# Edits to a helical minibinder against an SRPBCC family protein

The starting design was a 78-residue, three-helix minibinder that laid its first helix along a largely hydrophobic surface of the target, an SRPBCC family protein from Bacteroidota.

Target sequence: MSIANYESRQSKVDCSAEDIYFFVTDIRNFERFIPPDTFTDINIDRDVCSFRVNMLGEVIIRLTEKFFPNKVVFSGSARQINDFSLILNILSRGADKAEVKVDLSADMNPFLKMVADEPIRYFLAKLIEEIESFKGWKDRHQDK

Starting binder sequence: NDDDDDSSRRLAILIIILIFIIAIFSMFNDDDGKYTKKDLDDFIESNSNAFKFLRKYADEVLKKMLQKMIEALKEYAQ

Predicted starting complex, target first:
Amino acid sequence: MSIANYESRQSKVDCSAEDIYFFVTDIRNFERFIPPDTFTDINIDRDVCSFRVNMLGEVIIRLTEKFFPNKVVFSGSARQINDFSLILNILSRGADKAEVKVDLSADMNPFLKMVADEPIRYFLAKLIEEIESFKGWKDRHQDK
Amino acid sequence: NDDDDDSSRRLAILIIILIFIIAIFSMFNDDDGKYTKKDLDDFIESNSNAFKFLRKYADEVLKKMLQKMIEALKEYAQ
């Protein structure tokens, strides 16, 4: 088993680093994007979300590191195995401009690396495209 | 708006892909994690709503990658 590392390209975002950080560090901000009726027992909180995936059980995604405003780390686990980290690096380029790069780090055996390589690269490429086009960085969940 | 709906679909696809990546890591990253072709077929059937969503909205590149991944997992199965 060894650590595999994947990285996206840099994205250019017409939003401050701080507003990007505040959006991504509250997982409740992603709730509206969760597809209905695909998973059950969906629980979403500020720092953690969980989904039941049939036959596998609970999948958990947690915010595990927050370094304002430049770095946010999400860790994914299933069956209490934490094999996966998604790292957002946020660089300020001015008052309303930032660059975002996403890294994925996972502990994988050679078979899993062979099987998952293309899906991981696709995921990162599409995620960075969505980050560049996203307009909702200031549409954050509001607490009472 | 059509743009908001398309973005929501793309983000939904990304969430499903992420959950499946985490699931694959759980199932296959341990040498003691044995499975059969029936186990894989049962997984696909049990999560059919997620796979239907992908078939409806995913682009052809993703669909081909998922097919290749499923075929590779079946070859590895007991």

Helix 1 ran from target E130, past F33, F39, F123 and F84, to N109. Helix 2 lay against target D37–F39 and V53–M55, and helix 3 followed the target from Y122 to F111. All structures and effects described here were computed, and none was measured. Each step applied edits to the baseline, the best binder found up to that point.

## Step 1: N29→S, F53→L, D59→I

Binder N29 hydrogen-bonded to the backbone of target D107 and N109, F53 rested on target P35, and D59 hydrogen-bonded to target Y122. Together, the edits were a large loss for predicted binding. L53 still reached target P35, but S29 and I59 made none of the former hydrogen bonds. Losing these polar anchors probably mattered, although their effects were not separated.

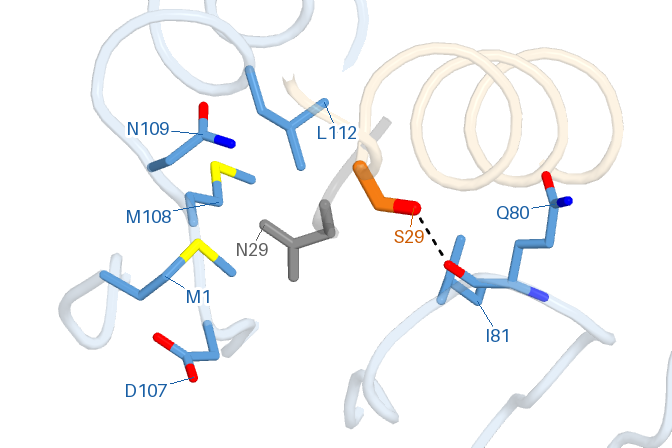
N29→S near target D107 and N109, with the old side chain in gray, the new one in orange and target residues in blue. Dashes in these pictures mark polar contacts in a single prediction; only those that persist from model to model count as bonds in the text.

## Step 2: F20→L, F28→V

Binder F20 lay against target F39, and F28 made a backbone hydrogen bond to target N109. According to the model, the pair of edits likely enhanced binding, and both entered the baseline. L20 kept its partner, while V28 exchanged the hydrogen bond for contact with target F111 and L112. Smaller aliphatic side chains may have seated the helix better, since binder F25 also reached target A116.

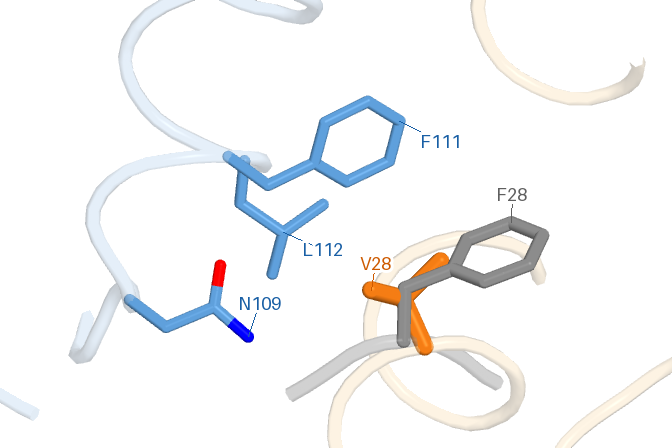
F28→V beside target N109, F111 and L112.

## Step 3: D3→E, I16→V

Binder D3 had no lasting contact with the target, whereas I16 touched target P35, T38 and F39. Introduced into the baseline, the edits produced no net change in predicted binding and were not kept. E3 remained free and V16 held the same partners, suggesting that isoleucine's extra carbon was dispensable.

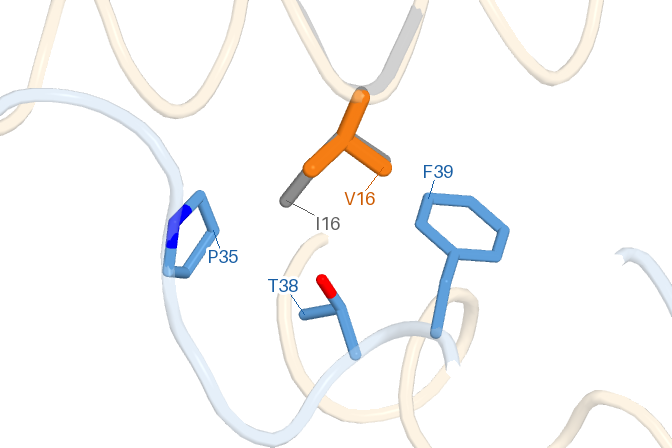
I16→V against target P35, T38 and F39.

## Step 4: N47→S, A50→D

In helix 2, N47 touched target V53 and hydrogen-bonded to the backbone of target N54, while A50 sat on target F39. With these edits, predicted affinity was sharply lowered relative to the baseline. The model could no longer place the binder reliably. A carboxylate facing an aromatic ring, and a serine too short to replace asparagine, were both plausible causes.

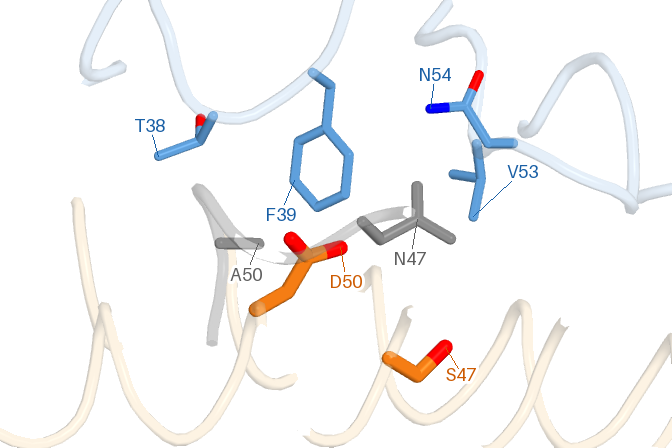
N47→S and A50→D, superimposed on the baseline pose, near target T38, F39, V53 and N54.

## Step 5: A12→M, M69→I

Binder A12 touched target P35, and M69 touched target V115. Modelled binding held with the two edits, so the baseline stood. M12 added contact with target F33, and I69 met target P119 instead of V115. Both sites appeared to accept other hydrophobic shapes without net benefit.

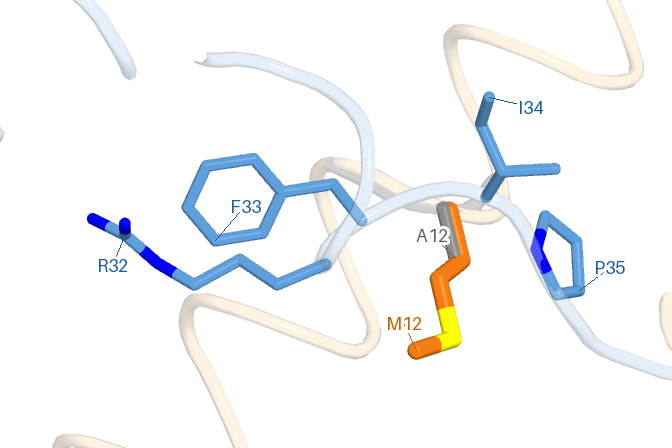
A12→M alongside target R32, F33, I34 and P35.

## Step 6: A23→K, L62→D

Binder A23 only grazed target V53, L56 and V59, and L62 leaned on target Y122. The edits gave a much worse binder in the prediction. D62 hydrogen-bonded to target Y122, but K23 merely brushed target L56, and the binder shifted, losing helix 1 contacts at target T38, L127 and F134. Placing charges beside nonpolar surfaces probably cost more than the new bonding returned.

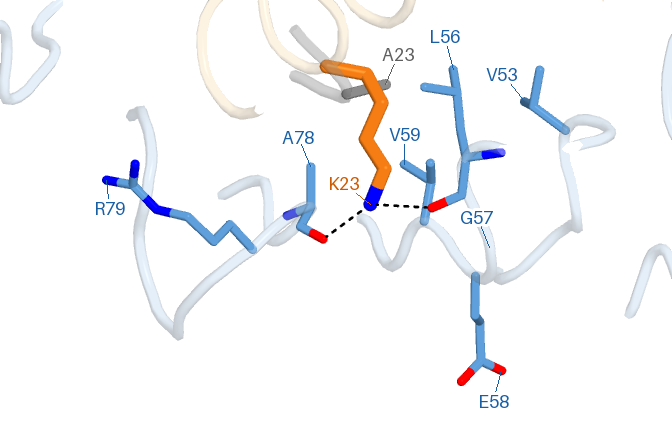
A23→K near target V53, L56, V59 and A78.

## Step 7: I17→N, D59→P, A72→V

Binder I17 touched target F123, D59 hydrogen-bonded to target Y122, and A72 met target V115. The combination was a large loss for computed binding. V72 kept its partner, but N17 scarcely reached the target, P59 disengaged, and binder I15 lost target F33 and I34. Poorer hydrophobic packing and the missing hydrogen bond may both have contributed.

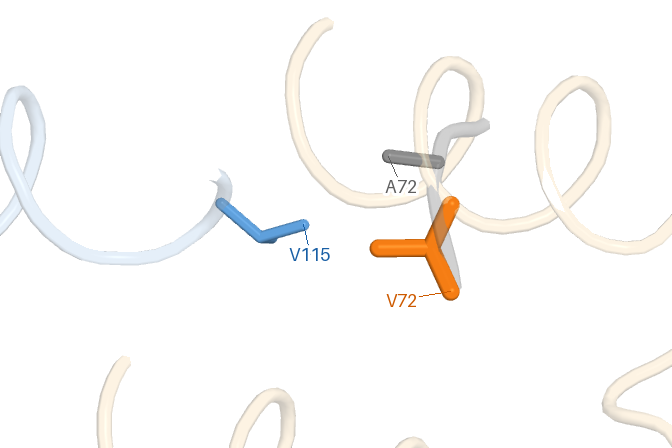
A72→V next to target V115.

## Step 8: S7→Q, I19→V, N29→Q

Binder S7 lightly touched target E130, and I19 lay against target F39, F51 and V59. N29 touched target M1 and bonded to the backbone of target D107. The model indicated that the edits likely enhanced binding, and all three were carried forward.

Q7 hydrogen-bonded to target E130 and S133 and rested on F134, while V19 kept the old contacts. Q29 added hydrogen bonds to target D83 and the N109 backbone, with packing against M108 and L112. Glutamine's reach plausibly secured both ends of helix 1, though no edit was tested alone.

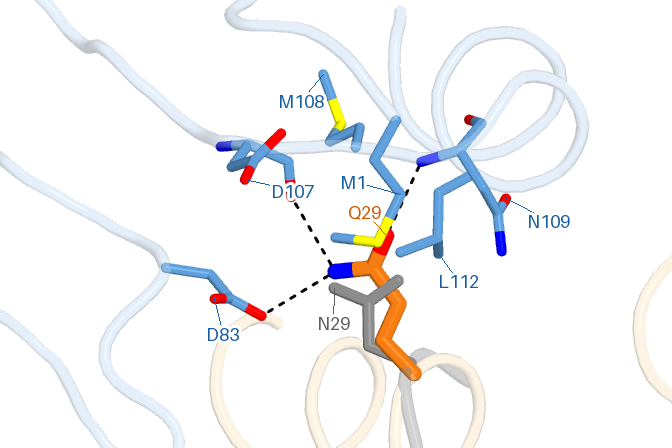
N29→Q among target M1, D83, D107, M108, N109 and L112.

## Step 9: I15→R, F43→M, F53→M

Binder I15 nestled against target F33, I34 and F51, F43 touched target V53, and F53 covered target P35 and T38. In the baseline, these edits produced a large loss in predicted binding. No dependable complex emerged. Forcing a long, charged arginine into a hydrophobic cluster was the likeliest cause, but the methionines could not be excluded.

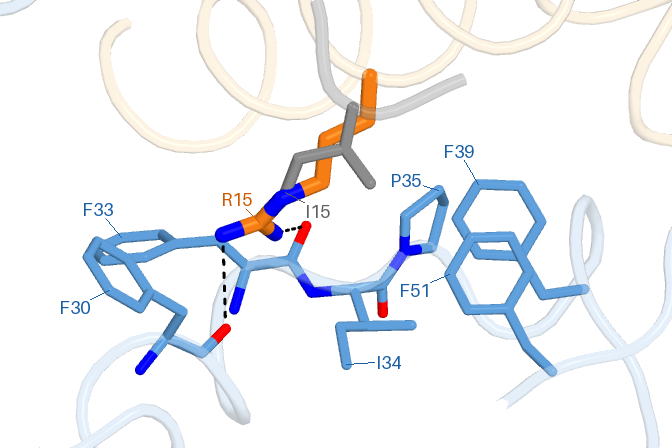
I15→R near target F33, I34, F39 and F51.

## Step 10: D2→N, D3→E, I16→V, M65→L

Binder D2 and D3 had no stable target partners, I16 touched target T38 and F39, and M65 touched target E118 and Y122. Predicted affinity was raised, and this variant became the baseline.

N2 and E3 stayed free, V16 added target P35, and L65 added target P119. Binder L18 and F25 also reached target L86 and I120, respectively. Because D3→E and I16→V had been neutral in step 3, the branched leucine's fit was an attractive explanation, but D2→N and the changed baseline left the credit uncertain.

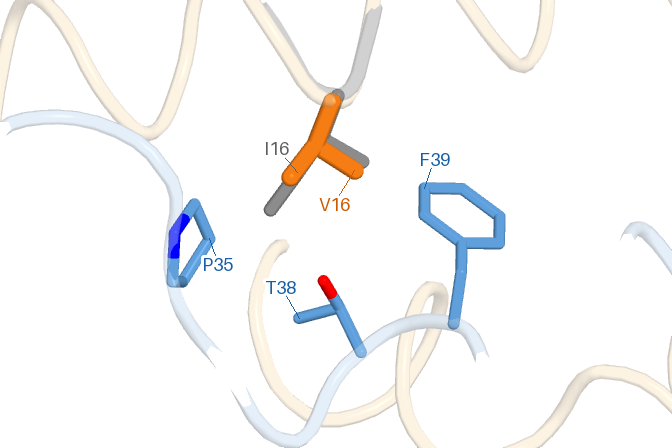
I16→V beside target P35, T38 and F39.

## Step 11: A12→Q, K68→R

Binder A12 rested on target P35, and K68 formed a salt bridge with target E118. Computed binding held, and the edits were not adopted. Q12 additionally touched target F33, and R68 preserved the salt bridge, so the two positive side chains seemed interchangeable.

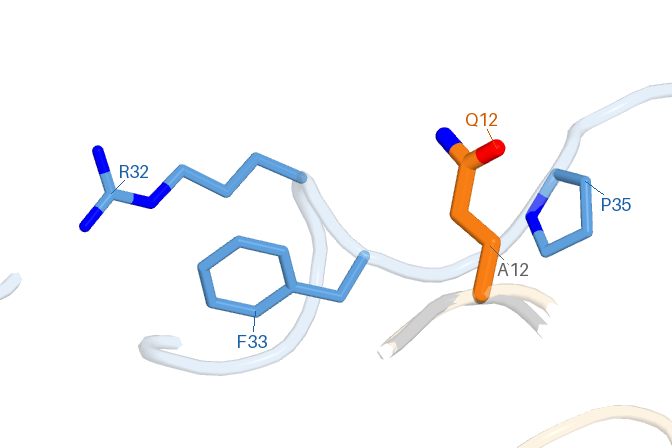
A12→Q near target R32, F33 and P35.

## Step 12: A12→Q, L62→M, L73→I

Binder A12 touched target P35, L62 touched target Y122, and L73 spanned target F111 and V115. The prediction was no appreciable change in binding, leaving the baseline in place. Q12 gained target F33 and M62 gained target F123, while I73 lost target V115. Helix 3 apparently tolerated exchanges that kept its face hydrophobic.

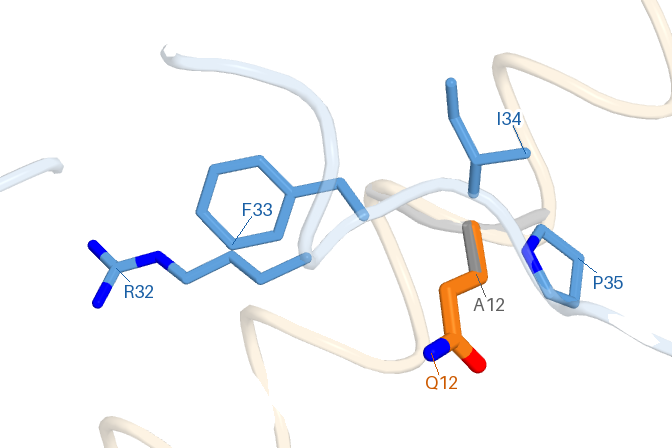
A12→Q alongside target R32, F33, I34 and P35.

## Step 13: Q7→T, L18→E, A72→P

Binder Q7 hydrogen-bonded to target E130 and S133, L18 sat among target I61, F84, L86 and F123, and A72 touched target V115. The edits were a large loss for modelled binding. T7 lost the hydrogen bonds, and E18 lost target I61 and L86. P72 kept its partner, but binder D59 left target Y122. A buried charge, a shortened anchor and a proline within a helix could each have done harm.

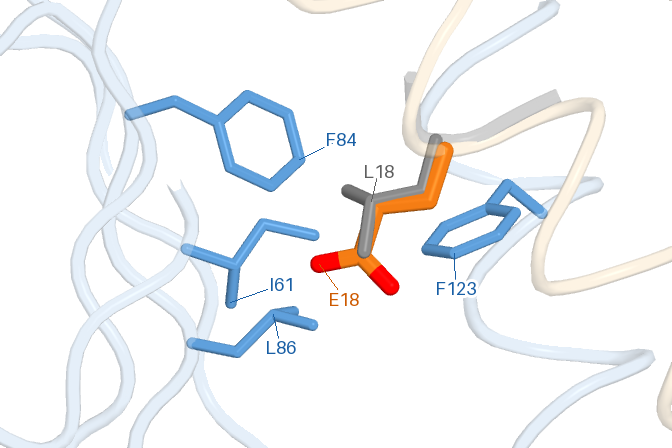
L18→E among target I61, F84, L86 and F123.

## Step 14: A12→Q, S46→A

Binder A12 lay on target P35, and S46 made a backbone hydrogen bond to target N54. By the model's account, the edits likely had no effect on binding, and neither was kept. Q12 again reached target F33. A46 retained the hydrogen bond, presumably because it did not depend on the serine hydroxyl.

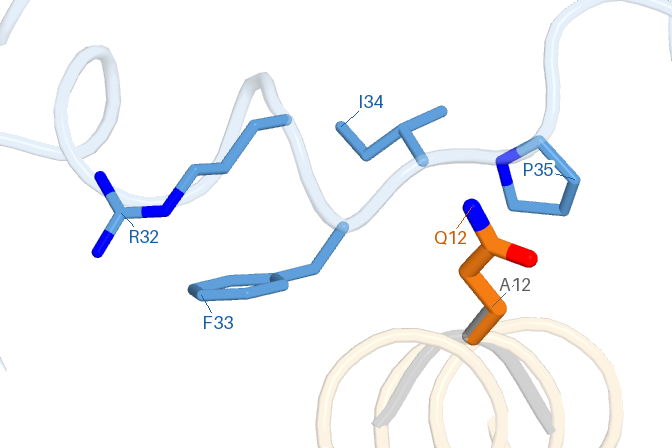
A12→Q next to target R32, F33, I34 and P35.

## Step 15: R10→K, F25→Y, F43→P, V61→I

Binder R10 formed a salt bridge with target E130, and F25 was surrounded by target F84, M108, L112, A116 and I120. F43 touched target V53 and L56, and V61 touched target Y122. Introduced together, the edits produced a large loss in predicted binding. The binder's placement became too uncertain to assign contacts. A hydroxyl in a nonpolar pocket and a proline in helix 2 were likelier causes than the two conservative edits.

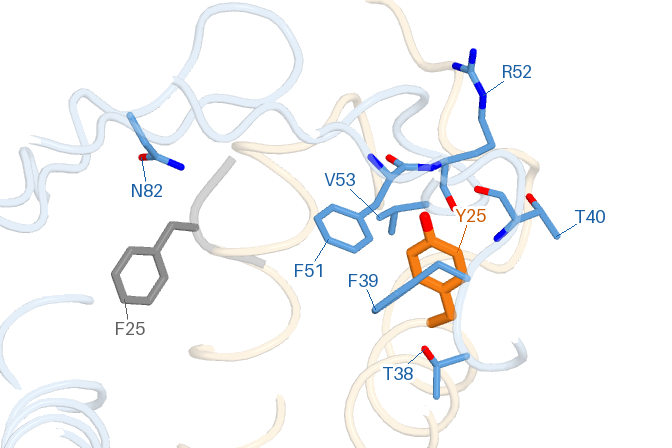
F25→Y, with the variant superimposed on the baseline pose, shown with target F39, F51, V53 and N82.

## Step 16: S46→A, M69→L

Binder S46 made its backbone bond to target N54, and M69 lay across target V115, A116 and P119. Expected affinity was neither raised nor lowered, and the baseline was retained. A46 kept the bond and touched target M55, while L69 held only target V115. Methionine's wider reach therefore seemed unnecessary.

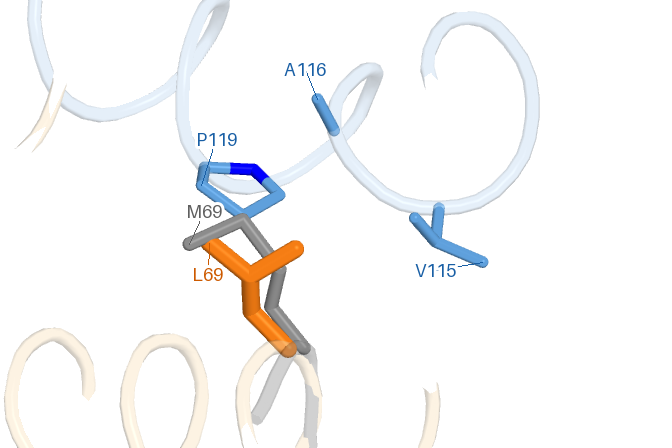
M69→L near target V115, A116 and P119.

## Step 17: L14→S, I22→V, A50→L

Binder L14 touched target F123, K126 and L127, and I22 fitted among target V59, I61, G76, S77 and F84. A50 met target T38 and F39. Predicted binding worsened with these edits. S14 made only glancing contact and V22 retained only target F84, whereas L50 kept the old partners. Underfilled hydrophobic sites probably explained the loss, although crowding by L50 remained possible.

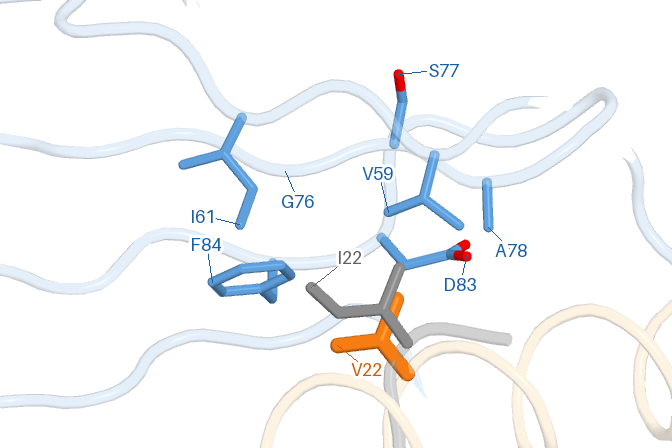
I22→V among target V59, I61, G76, S77 and F84.

## Step 18: L11→F, S46→V, N49→D, K68→D

Binder L11 touched target F33, E130 and F134. S46 and N49 hydrogen-bonded to target N54 and D37, respectively, and K68 paired with target E118. Modelled binding was essentially unchanged, and the edits were set aside. F11 and V46 kept the old partners, while D49 lost its hydrogen bond and D68 its salt bridge. Those links may have been worth little, or were offset by new packing such as that of binder L14 on target E130.

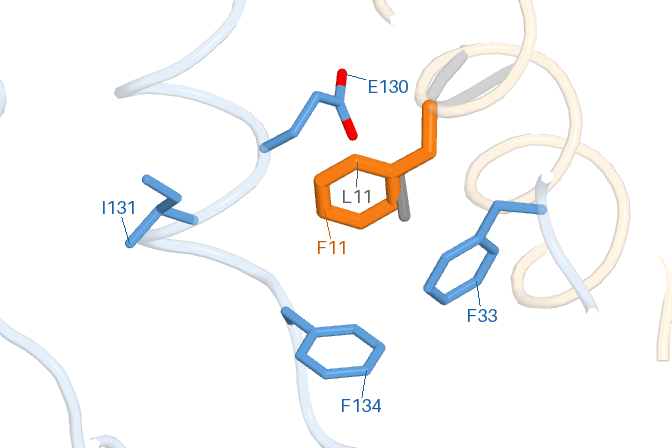
L11→F near target F33, E130, I131 and F134.

## Step 19: R10→N, I21→M, F43→M

Binder R10 paired with target E130, I21 touched target F84, and F43 touched target V53 and L56. The edits were binding-neutral in the prediction and were not kept. N10 replaced the salt bridge with a hydrogen bond, M21 added target F123, and M43 retained target L56. The apparent tolerance of F43→M pointed to I15→R or F53→M as the problem in step 9.

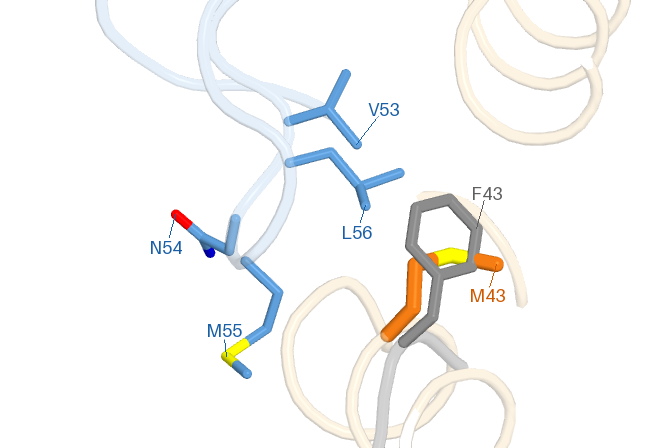
F43→M beside target V53, N54, M55 and L56.

## The design with D2→N, D3→E, S7→Q, I16→V, I19→V, F20→L, F28→V, N29→Q and M65→L

The best design combined the edits of steps 2, 8 and 10. It was predicted to bind far better than the starting design, and its interface was modelled with confidence.

Final binder sequence: NNEDDDQSRRLAILIVILVLIIAIFSMVQDDDGKYTKKDLDDFIESNSNAFKFLRKYADEVLKKLLQKMIEALKEYAQ

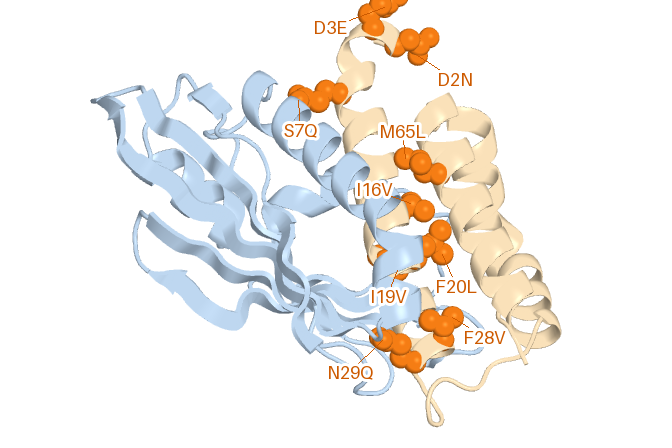
The final complex, with the target in pale blue, the binder in pale orange and side chains that differ from the start as orange spheres.

The predictions favored a continuous hydrophobic surface on binder helix 1, with L14, I15, L18, I22 and F25 filling sites around target F33, F51, F84 and F123. Smaller aliphatic residues suited binder positions 16, 19, 20 and 28. At the ends of that helix, the favored design used glutamines, with Q7 reaching target E130 and S133 and Q29 reaching the target backbone at D107 and N109.

On the flanks, the predictions favored keeping binder N47, a small A50 and an aromatic F53, along with D59 bonded to target Y122. Nonpolar side chains suited positions 62, 65 and 69, and alanine suited position 72. Binder positions 12 and 46 were permissive, and the salt bridges from positions 10 and 68 appeared replaceable.

Because edits always came in groups, the features to avoid remained inferences. The predictions disfavored variants that put charge against hydrophobic target surfaces (binder positions 15, 18, 23, 50 and 62), made the helix 1 surface smaller or more polar at positions 14, 17, 22 and 25, shortened the polar anchors, replaced D59, or placed proline within a helix.